# Antibody changes against a Zobellviridae coil containing protein

The target was a coil containing protein from unclassified Zobellviridae, or possibly one domain of it.

Target sequence: MKLLSSIKESVEGLIARYDTYKHSKAMLVQVAGDPKIKVRVATDTGRAIYIDGALKDNVLSLLEQAVREEGEALEVVAHQLQVVDQITTTLGDTE

The site comprised two helical stretches, Lys25 to Gly33 and Asp57 to Arg68, and a loop from Asp34 to Lys36. The binder was an antibody Fv.

Starting design: VH: EVQLEESGPELVKPGASVKISCKASGYTITSYPMNWLRQKPGQGLEWIGWVRGFLDIYNEKFKDKATLTADTSSSIVYMHLSSLTSDDNAVYFCTRMRSGDDGNYWGEGTLLTVSS VL: DILMTQTPLSLPVSLGDQASISCRSSQSLSDDDDNDYLEWYLQKPGQSPTLLIYKASNRFSGVPDRFSGSGSGTDFTLKISRVEAEDLGVYYCFQSYSNTRTFGAGTKLEVK

Modelled complex:
């Protein structure tokens, strides 16, 4: 029972991580080609510094890299789960 | 200085696929979208889509025809065209089209000829 | 998608005449800072297009001052004050306002 509950929590965590990744990618696609997008850093008092030009290009490039790497990491985990499922099915059949 | 070098002309048979390349220098291909355009003989410019790193957007007309990818380490952007017919006969351009005085660069175009 | 409508599609002129080309978008191309994301390109036969005008009215570097762009929002005009032989070709308007780009159909400038 504790093992199954731990597995359930792990799977739920991966689903949430995947959902966050999908949302991040969708948002990044929307901003990555739109010349009107402003990038800013804001304080909790609402004051902001806008980032433009080459720095804006570099920030968006870093965000692309970060989201791409998360997607690659999630694909590795998904493949590992698929392999475990295939092994479990095979072992169940042997029994 | 940004330079975009497209792969050379392609002659292919109907039903085949082709992968056209655009090598970028002086430009980090994750820093701004690379656009792909089509121009059929005697016709206007059509926007196919853009790619920026692993991000891509397509004109709905081309979603089942074209796949845009980028190899960041080699600084090459690719366009894969599938299930070719004579309707795909055209010149294909890669271009970075940033609105501004310093942001507009074009490849020379890649002629694709699909013939039996 | 933002529809871009160019008129006329063919524009025969005598050299030395003024030429005027219209572009209308299906929605406003203006941002909150009054930038209009409308560009004009010239394509000569066998060549890649070249940028003439960006943000509706700014001439790109090296473009002669006989070219001028005007308009805002949904209605834009390219004018050539004195057409020269090197100006012949196909003119396109282009919007980069949205993430999906759109070209006008083109206007062929040719000698009468």
């Amino acid at each position: 029972m504790k093992l199954l509950s731990s597995i359930k929590e792990s799977v739920e965590g991966l689903i949430a991580r995947y959902d966050t990744y999908k949302h991040s990618k969708a948002m990044l696609v929307q901003v990555a080609g739109d010349p009107k997008i402003k990038v800013r850093v804001a304080t909790d008092t609402g004051r902001a510094i806008y980032i433009d030009g080459a720095l804006k290009d570099n920030v968006l490039s870093l965000l692309e890299q970060a989201v791409r790497e998360e997607g690659e990491a999630l694909e590795v985990v998904a493949h590992q789960l698929q392999v475990v499922d295939q092994i479990t099915t095979t072992l169940g059949d042997t029994e | 200085e940004v330079q975009l070098e497209e792969s050379g002309p392609e002659l292919v048979k109907p039903g085949a696929s082709v992968k056209i390349s655009c090598k970028a220098s002086g430009y980090t291909i994750t820093s701004y979208p690379m656009n792909w355009l089509r121009q059929k003989p005697g016709q206007g410019l059509e926007w196919i889509g853009w790619v920026r790193g692993f991000l891509d957007i397509y004109n709905e007309k081309f979603k089942d025809k074209a796949t845009l990818t980028a190899d960041t380490s080699s600084s090459i952007v690719y366009m894969h065209l599938s299930s070719l017919t004579s309707d795909d006969n055209a010149v294909y351009f890669c271009t970075r089209m940033r609105s501004g005085d310093d942001g507009n660069y074009w490849g020379e175009g890649t002629l694709l000829t699909v013939s039996s | 998608d933002i529809l871009m409508t160019q008129t006329p599609l063919s524009l025969p002129v005598s050299l030395g005449d003024q030429a005027s080309i219209s572009c209308r978008s299906s929605q406003s191309l203006s941002d909150d800072d009054d930038n209009d994301y409308l560009e004009w390109y010239l394509q000569k036969p066998g060549q890649s297009p070249t940028l003439l005008i960006y943000k509706a009215s700014n001439r790109f570097s090296g473009v002669p001052d006989r070219f001028s762009g005007s308009g805002s929002g949904t209605d834009f005009t390219l004018k050539i004050s004195r057409v020269e032989a090197e100006d012949l070709g196909v003119y396109y308007c282009f919007q980069s306002y949205s993430n999906t780009r759109t070209f006008g159909a083109g206007t062929k400038l040719e000698v009468k």

HC and LC mark the binder's heavy and light chains, and unmarked residues belong to the target. Numbering is sequential along each chain. All structures and binding effects were computed, so however plausible, they remain unmeasured predictions.

At the start, the second HC binding loop lay across both helices, HC Arg98 formed a salt bridge with Asp57, and the LC gathered around Gly33 and the target loop.

## Trial 1: HC F54D + LC S96R + LC N99S

HC F54D with LC S96R + N99S ranked lower than the starting design, which remained the running best. HC Phe54 had rested against Lys25, Glu64, Val67 and Arg68, while LC Asn99 had hydrogen-bonded to the target backbone. The variant could not be placed reliably, though an aspartate near Glu64 might have been repelled.

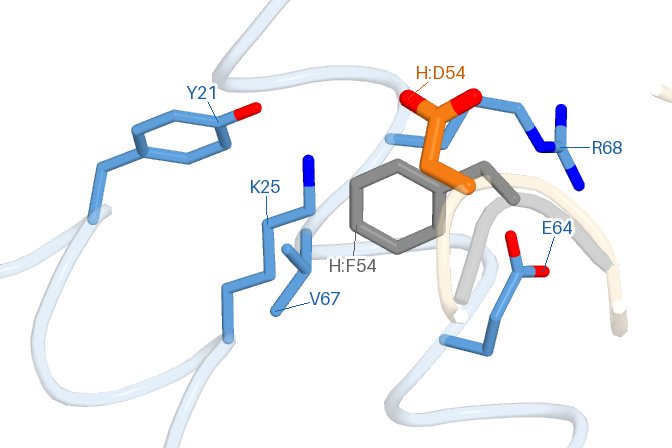
HC F54D near Lys25, Glu64, Val67 and Arg68, with the old side chain gray, the new one orange and target residues blue. In every panel, a dashed line is a polar contact in that particular model; only those that persist from model to model count as bonds in the text.

## Trial 2: HC F54V + LC S98N

HC F54V + LC S98N scored above the start and became the running best. HC Val54 kept the backbone hydrogen bond to Glu64 and packed against Glu64 and Arg68, while HC Thr30 gained contact with Glu64. LC Asn98 only grazed the target. Compact valine may have seated the HC better, but neither change was tested alone.

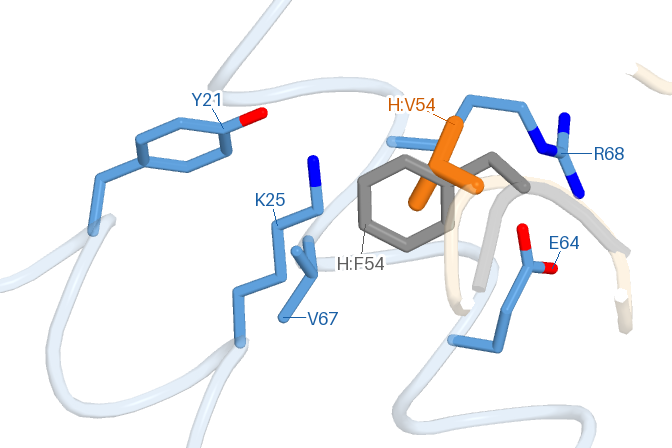
HC F54V beside Lys25, Glu64, Val67 and Arg68.

## Trial 3: HC V54G + HC L55Y + LC Y97D

With HC V54G + L55Y and LC Y97D, the design was far less likely to bind, by the model, and was dropped. No dependable pose emerged. Glycine removed the side chain that had met Glu64 and Arg68, and tyrosine may have brought an unwelcome hydroxyl toward Leu28 and Val29.

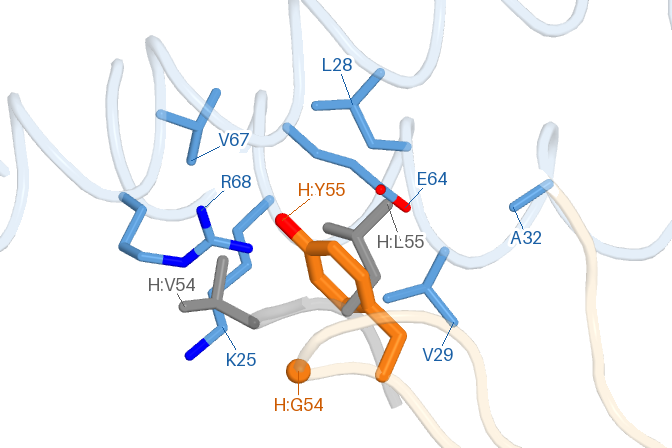
HC V54G + L55Y with Leu28, Val29, Glu64 and Arg68.

## Trial 4: HC S31N + LC N99A

The predicted effect of HC S31N + LC N99A was positive, and both were carried forward. HC Asn31 hydrogen-bonded to Ser61, which serine had only brushed. LC Ala99 gave up a hydrogen bond to Gln30 but packed against Gln30 and Gly33, and the HC Val54 backbone gained a bond to Lys25. A methyl group plausibly suited the close approach to Gly33, though either change could have supplied the gain.

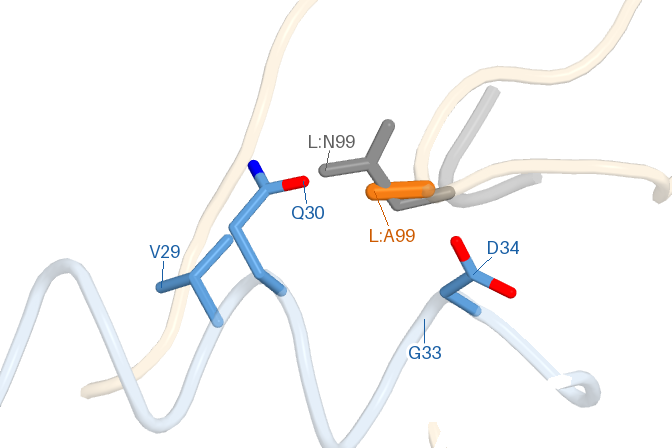
LC N99A next to Val29, Gln30, Gly33 and Asp34.

## Trial 5: HC P33N + LC Y37W + LC N98A

HC P33N with LC Y37W + N98A ranked about level with the running best and was not kept. HC Asn33 added a hydrogen bond to the Ala32 backbone, whereas LC Trp37 held Pro35 but lost the tyrosine's contact with Lys36. Gains and losses may have cancelled.

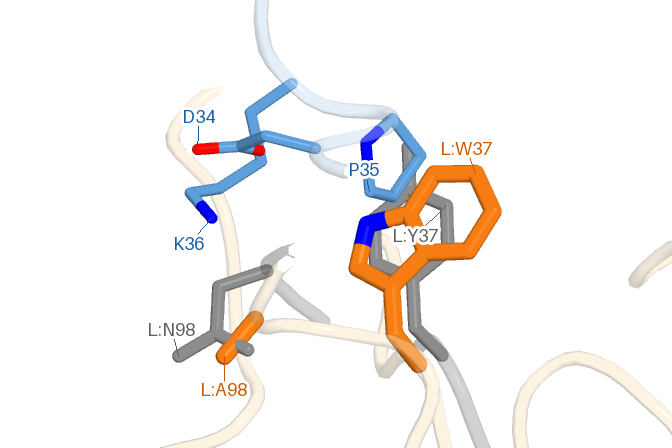
LC Y37W + N98A alongside Asp34, Pro35 and Lys36.

## Trial 6: HC W50M + LC D31Y + LC Y97D

HC W50M with LC D31Y + Y97D was expected to reduce affinity sharply, so the running best stood. HC Trp50 had covered Val29, Ala32 and Gly33, but methionine reached only Gly33. LC Tyr31 still met Lys36, and LC Asp97 formed a salt bridge with it. The new charge pairing apparently could not make up for the lost aromatic packing.

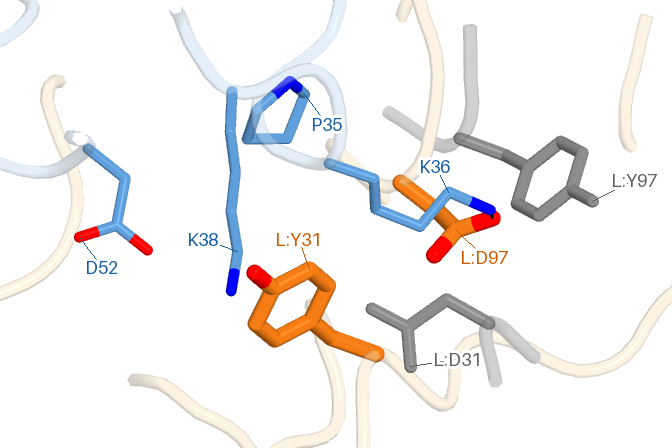
LC D31Y + Y97D with Pro35, Lys36 and Lys38.

## Trial 7: HC T30K + HC R52T + HC G53Y

HC T30K + R52T + G53Y scored far below the running best and was discarded. HC Arg52 had hydrogen-bonded to Ser61 and the Asp57 backbone while lying against Leu60. Threonine was probably too short to do the same, but without a trustworthy pose the cause stayed open.

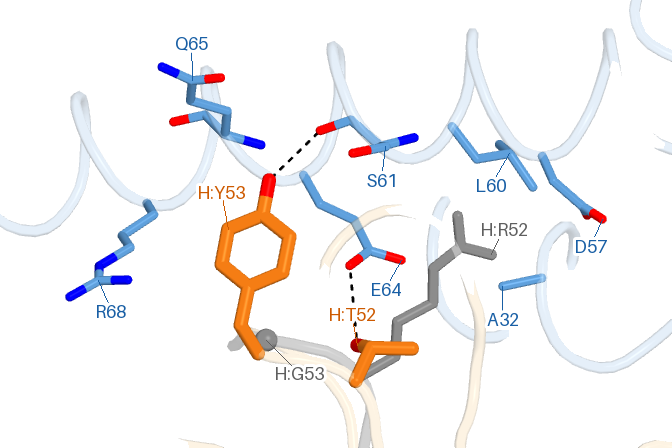
HC R52T + G53Y near Asp57, Leu60, Ser61 and Glu64.

## Trial 8: HC I57K + LC D32S

The predicted effect of HC I57K + LC D32S was roughly neutral, and neither was retained. HC Lys57 packed against Val29 as isoleucine had, presumably through its hydrocarbon stem. LC position 32 made no lasting target contact in either form.

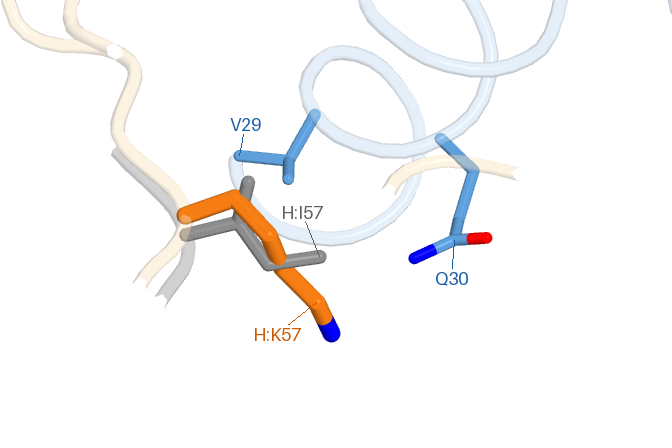
HC I57K beside Val29 and Gln30.

## Trial 9: HC L55P + LC N98L

HC L55P + LC N98L ranked far lower, leaving the running best in place. HC Leu55 had bridged the helices through Lys25, Leu28, Val29 and Glu64, whereas LC Asn98 had been peripheral. The variant's placement was uncertain, but proline may have both reduced that packing and distorted the binding loop.

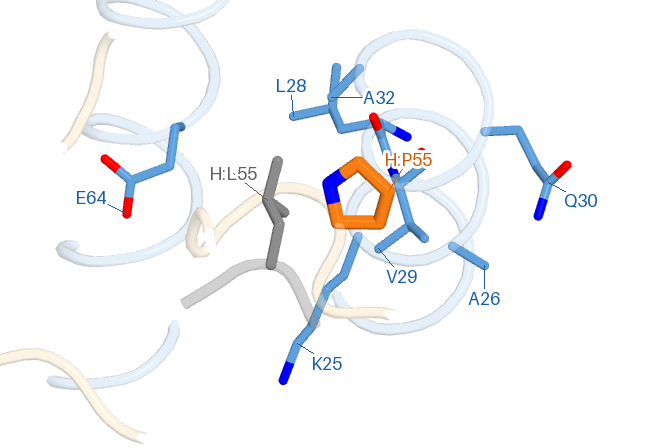
HC L55P laid onto the earlier design's pose, near Lys25, Leu28, Val29 and Glu64.

## Trial 10: HC N31L + HC P33N + HC L55F

HC N31L + P33N + L55F was expected to enhance affinity and became the running best. HC Leu31 traded the Ser61 hydrogen bond for packing against Asp57 and Asn58, and HC Asn33 bonded to the Ala32 backbone. HC Phe55 kept leucine's partners and also reached Val67, while HC Arg52 gained a salt bridge with Asp57. The larger ring may have filled the nonpolar patch between the helices better, although its share of the gain was not isolated.

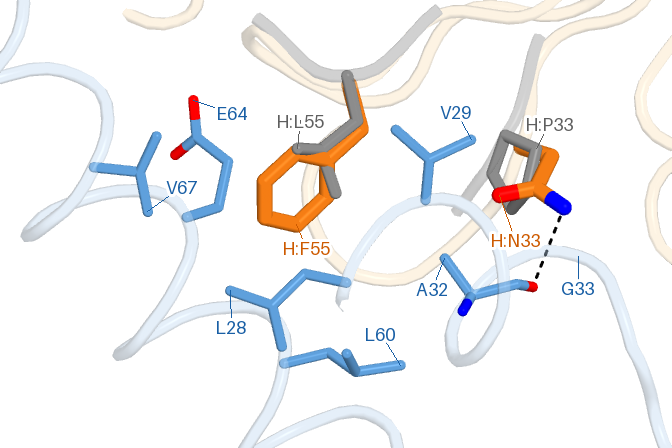
HC P33N + L55F with Leu28, Val29, Ala32 and Val67.

## Trial 11: HC G53K + HC D56R

By the model, HC G53K + D56R made binding much less likely, and the pair was set aside. HC Lys53 formed a salt bridge with Glu64 but sat close to the positive Arg68, while HC Arg56 only skimmed Val29. HC Thr30 lost its packing against Ser61 and HC Val54 lost Val67, suggesting that the added side chain displaced its neighbours.

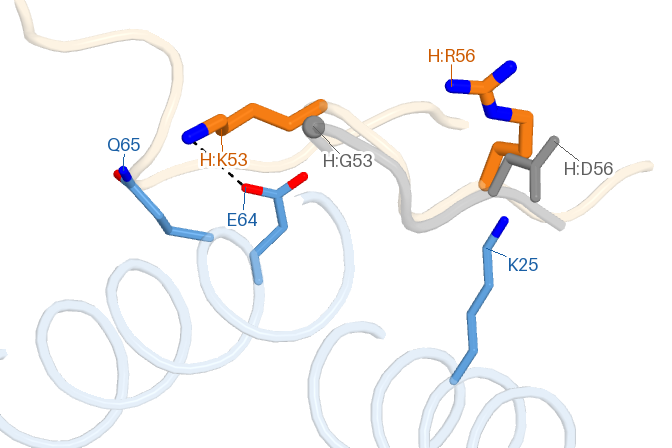
HC G53K + D56R near Lys25, Glu64 and Gln65.

## Trial 12: HC T30L + HC G53H + LC A99N

HC T30L + G53H with LC A99N had a strongly negative predicted effect and was not adopted. HC His53 engaged Glu64 and Arg68, but HC Val54 again lost Val67. HC Leu30 gave up the Ser61 hydrogen bond, and LC Asn99 no longer packed against Gln30. Any of these losses could have contributed.

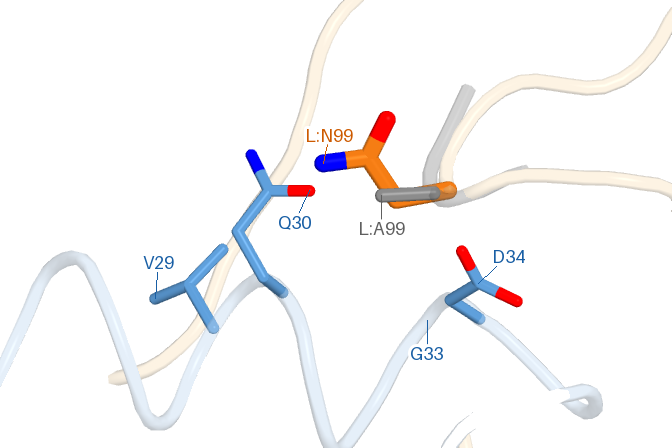
LC A99N beside Val29, Gln30, Gly33 and Asp34.

## Trial 13: HC L31V + HC G53Y

HC L31V + G53Y scored far below the running best, which was retained. The shorter HC Val31 kept Asp57 but lost Asn58. HC Tyr53 packed and hydrogen-bonded with Glu64 and Arg68, while HC Arg52 left Leu60 and switched its salt bridge from Asp57 to Glu64. That rearrangement may have cost more than the new contacts returned.

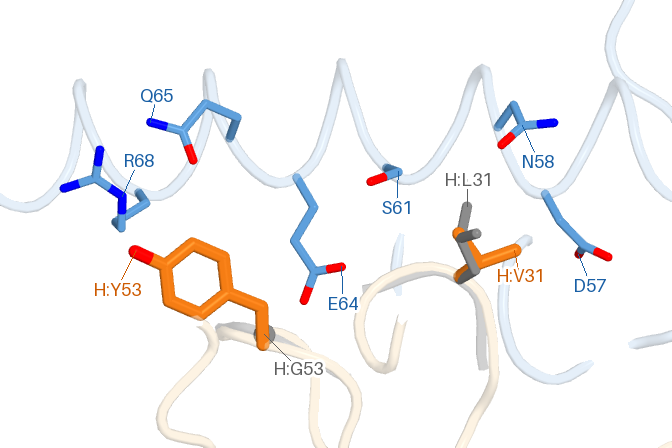
HC L31V + G53Y with Asp57, Asn58, Glu64 and Arg68.

## Trial 14: LC Y37K + LC S96Y + LC N98F

A large reduction in affinity was expected from LC Y37K + S96Y + N98F, and none was kept. LC Tyr37 had lain against Pro35 and Lys36, but none of the new residues held a stable target contact. Losing the ring while adding bulk nearby probably disrupted the fit against the target loop.

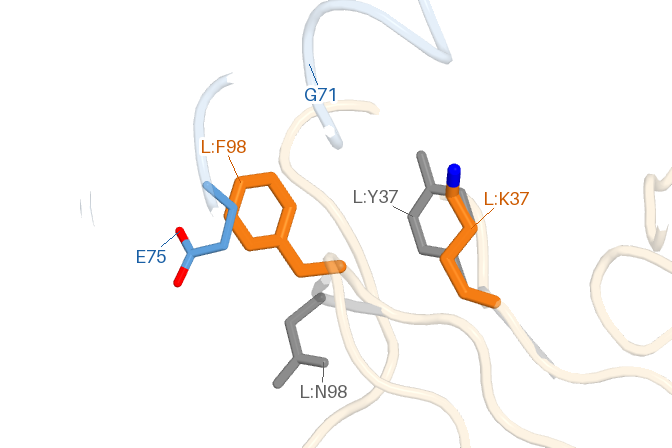
LC Y37K + N98F with Gly71 and Glu75, the old binder laid onto the new pose.

## Trial 15: LC Y97T + LC R101Q

LC Y97T + R101Q scored about the same as the running best and did not replace it. LC Thr97 kept the backbone bond to Lys36 and exchanged ring packing for further hydrogen bonding. LC Gln101 lost arginine's bond to the Gly33 backbone, which was perhaps dispensable or offset by the threonine.

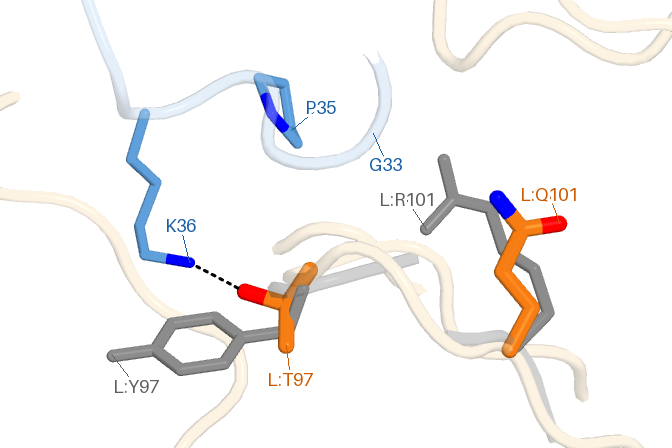
LC Y97T + R101Q near Gly33, Pro35 and Lys36.

## The final design and what the target wanted

The overall best came from trial 10 and ranked far higher than the start, with a confidently predicted interface. It carried HC S31L + P33N + F54V + L55F and LC S98N + N99A.

Final design: VH: EVQLEESGPELVKPGASVKISCKASGYTITLYNMNWLRQKPGQGLEWIGWVRGVFDIYNEKFKDKATLTADTSSSIVYMHLSSLTSDDNAVYFCTRMRSGDDGNYWGEGTLLTVSS VL: DILMTQTPLSLPVSLGDQASISCRSSQSLSDDDDNDYLEWYLQKPGQSPTLLIYKASNRFSGVPDRFSGSGSGTDFTLKISRVEAEDLGVYYCFQSYNATRTFGAGTKLEVK

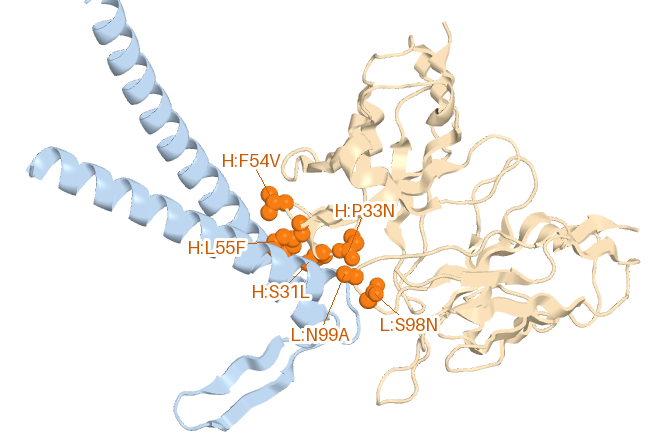
The whole final complex, with the target pale blue, the binder pale orange and side chains that differ from the start as orange spheres.

The predictions favored a nonpolar centre across the helices: broad HC Trp50 over Val29, Ala32 and Gly33, compact HC Val54 by Glu64 and Arg68, and HC Phe55 spanning Leu28 and Val67. Around it, they favored HC Leu31 against Asp57 and Asn58, hydrogen bonds from HC Thr30 to Ser61 and HC Asn33 to Ala32, and positive HC Arg52 and HC Arg98 at Asp57.

On the LC, the preferred arrangement put aromatic LC Tyr37 against Pro35 and Lys36 and small LC Ala99 against Gln30 and Gly33. There appeared to be some latitude for LC Thr97, LC Gln101 and HC Lys57.

The predictions argued for keeping HC Gly53, since every variant with a side chain there ranked far lower, even when it added contacts. They also disfavored designs with aspartate or glycine at HC 54, proline or tyrosine at HC 55, or aspartate at LC 97. Because changes always came in groups, these preferences remain inferences, but a new salt bridge or hydrogen bond was no guarantee of a better prediction when established packing was lost.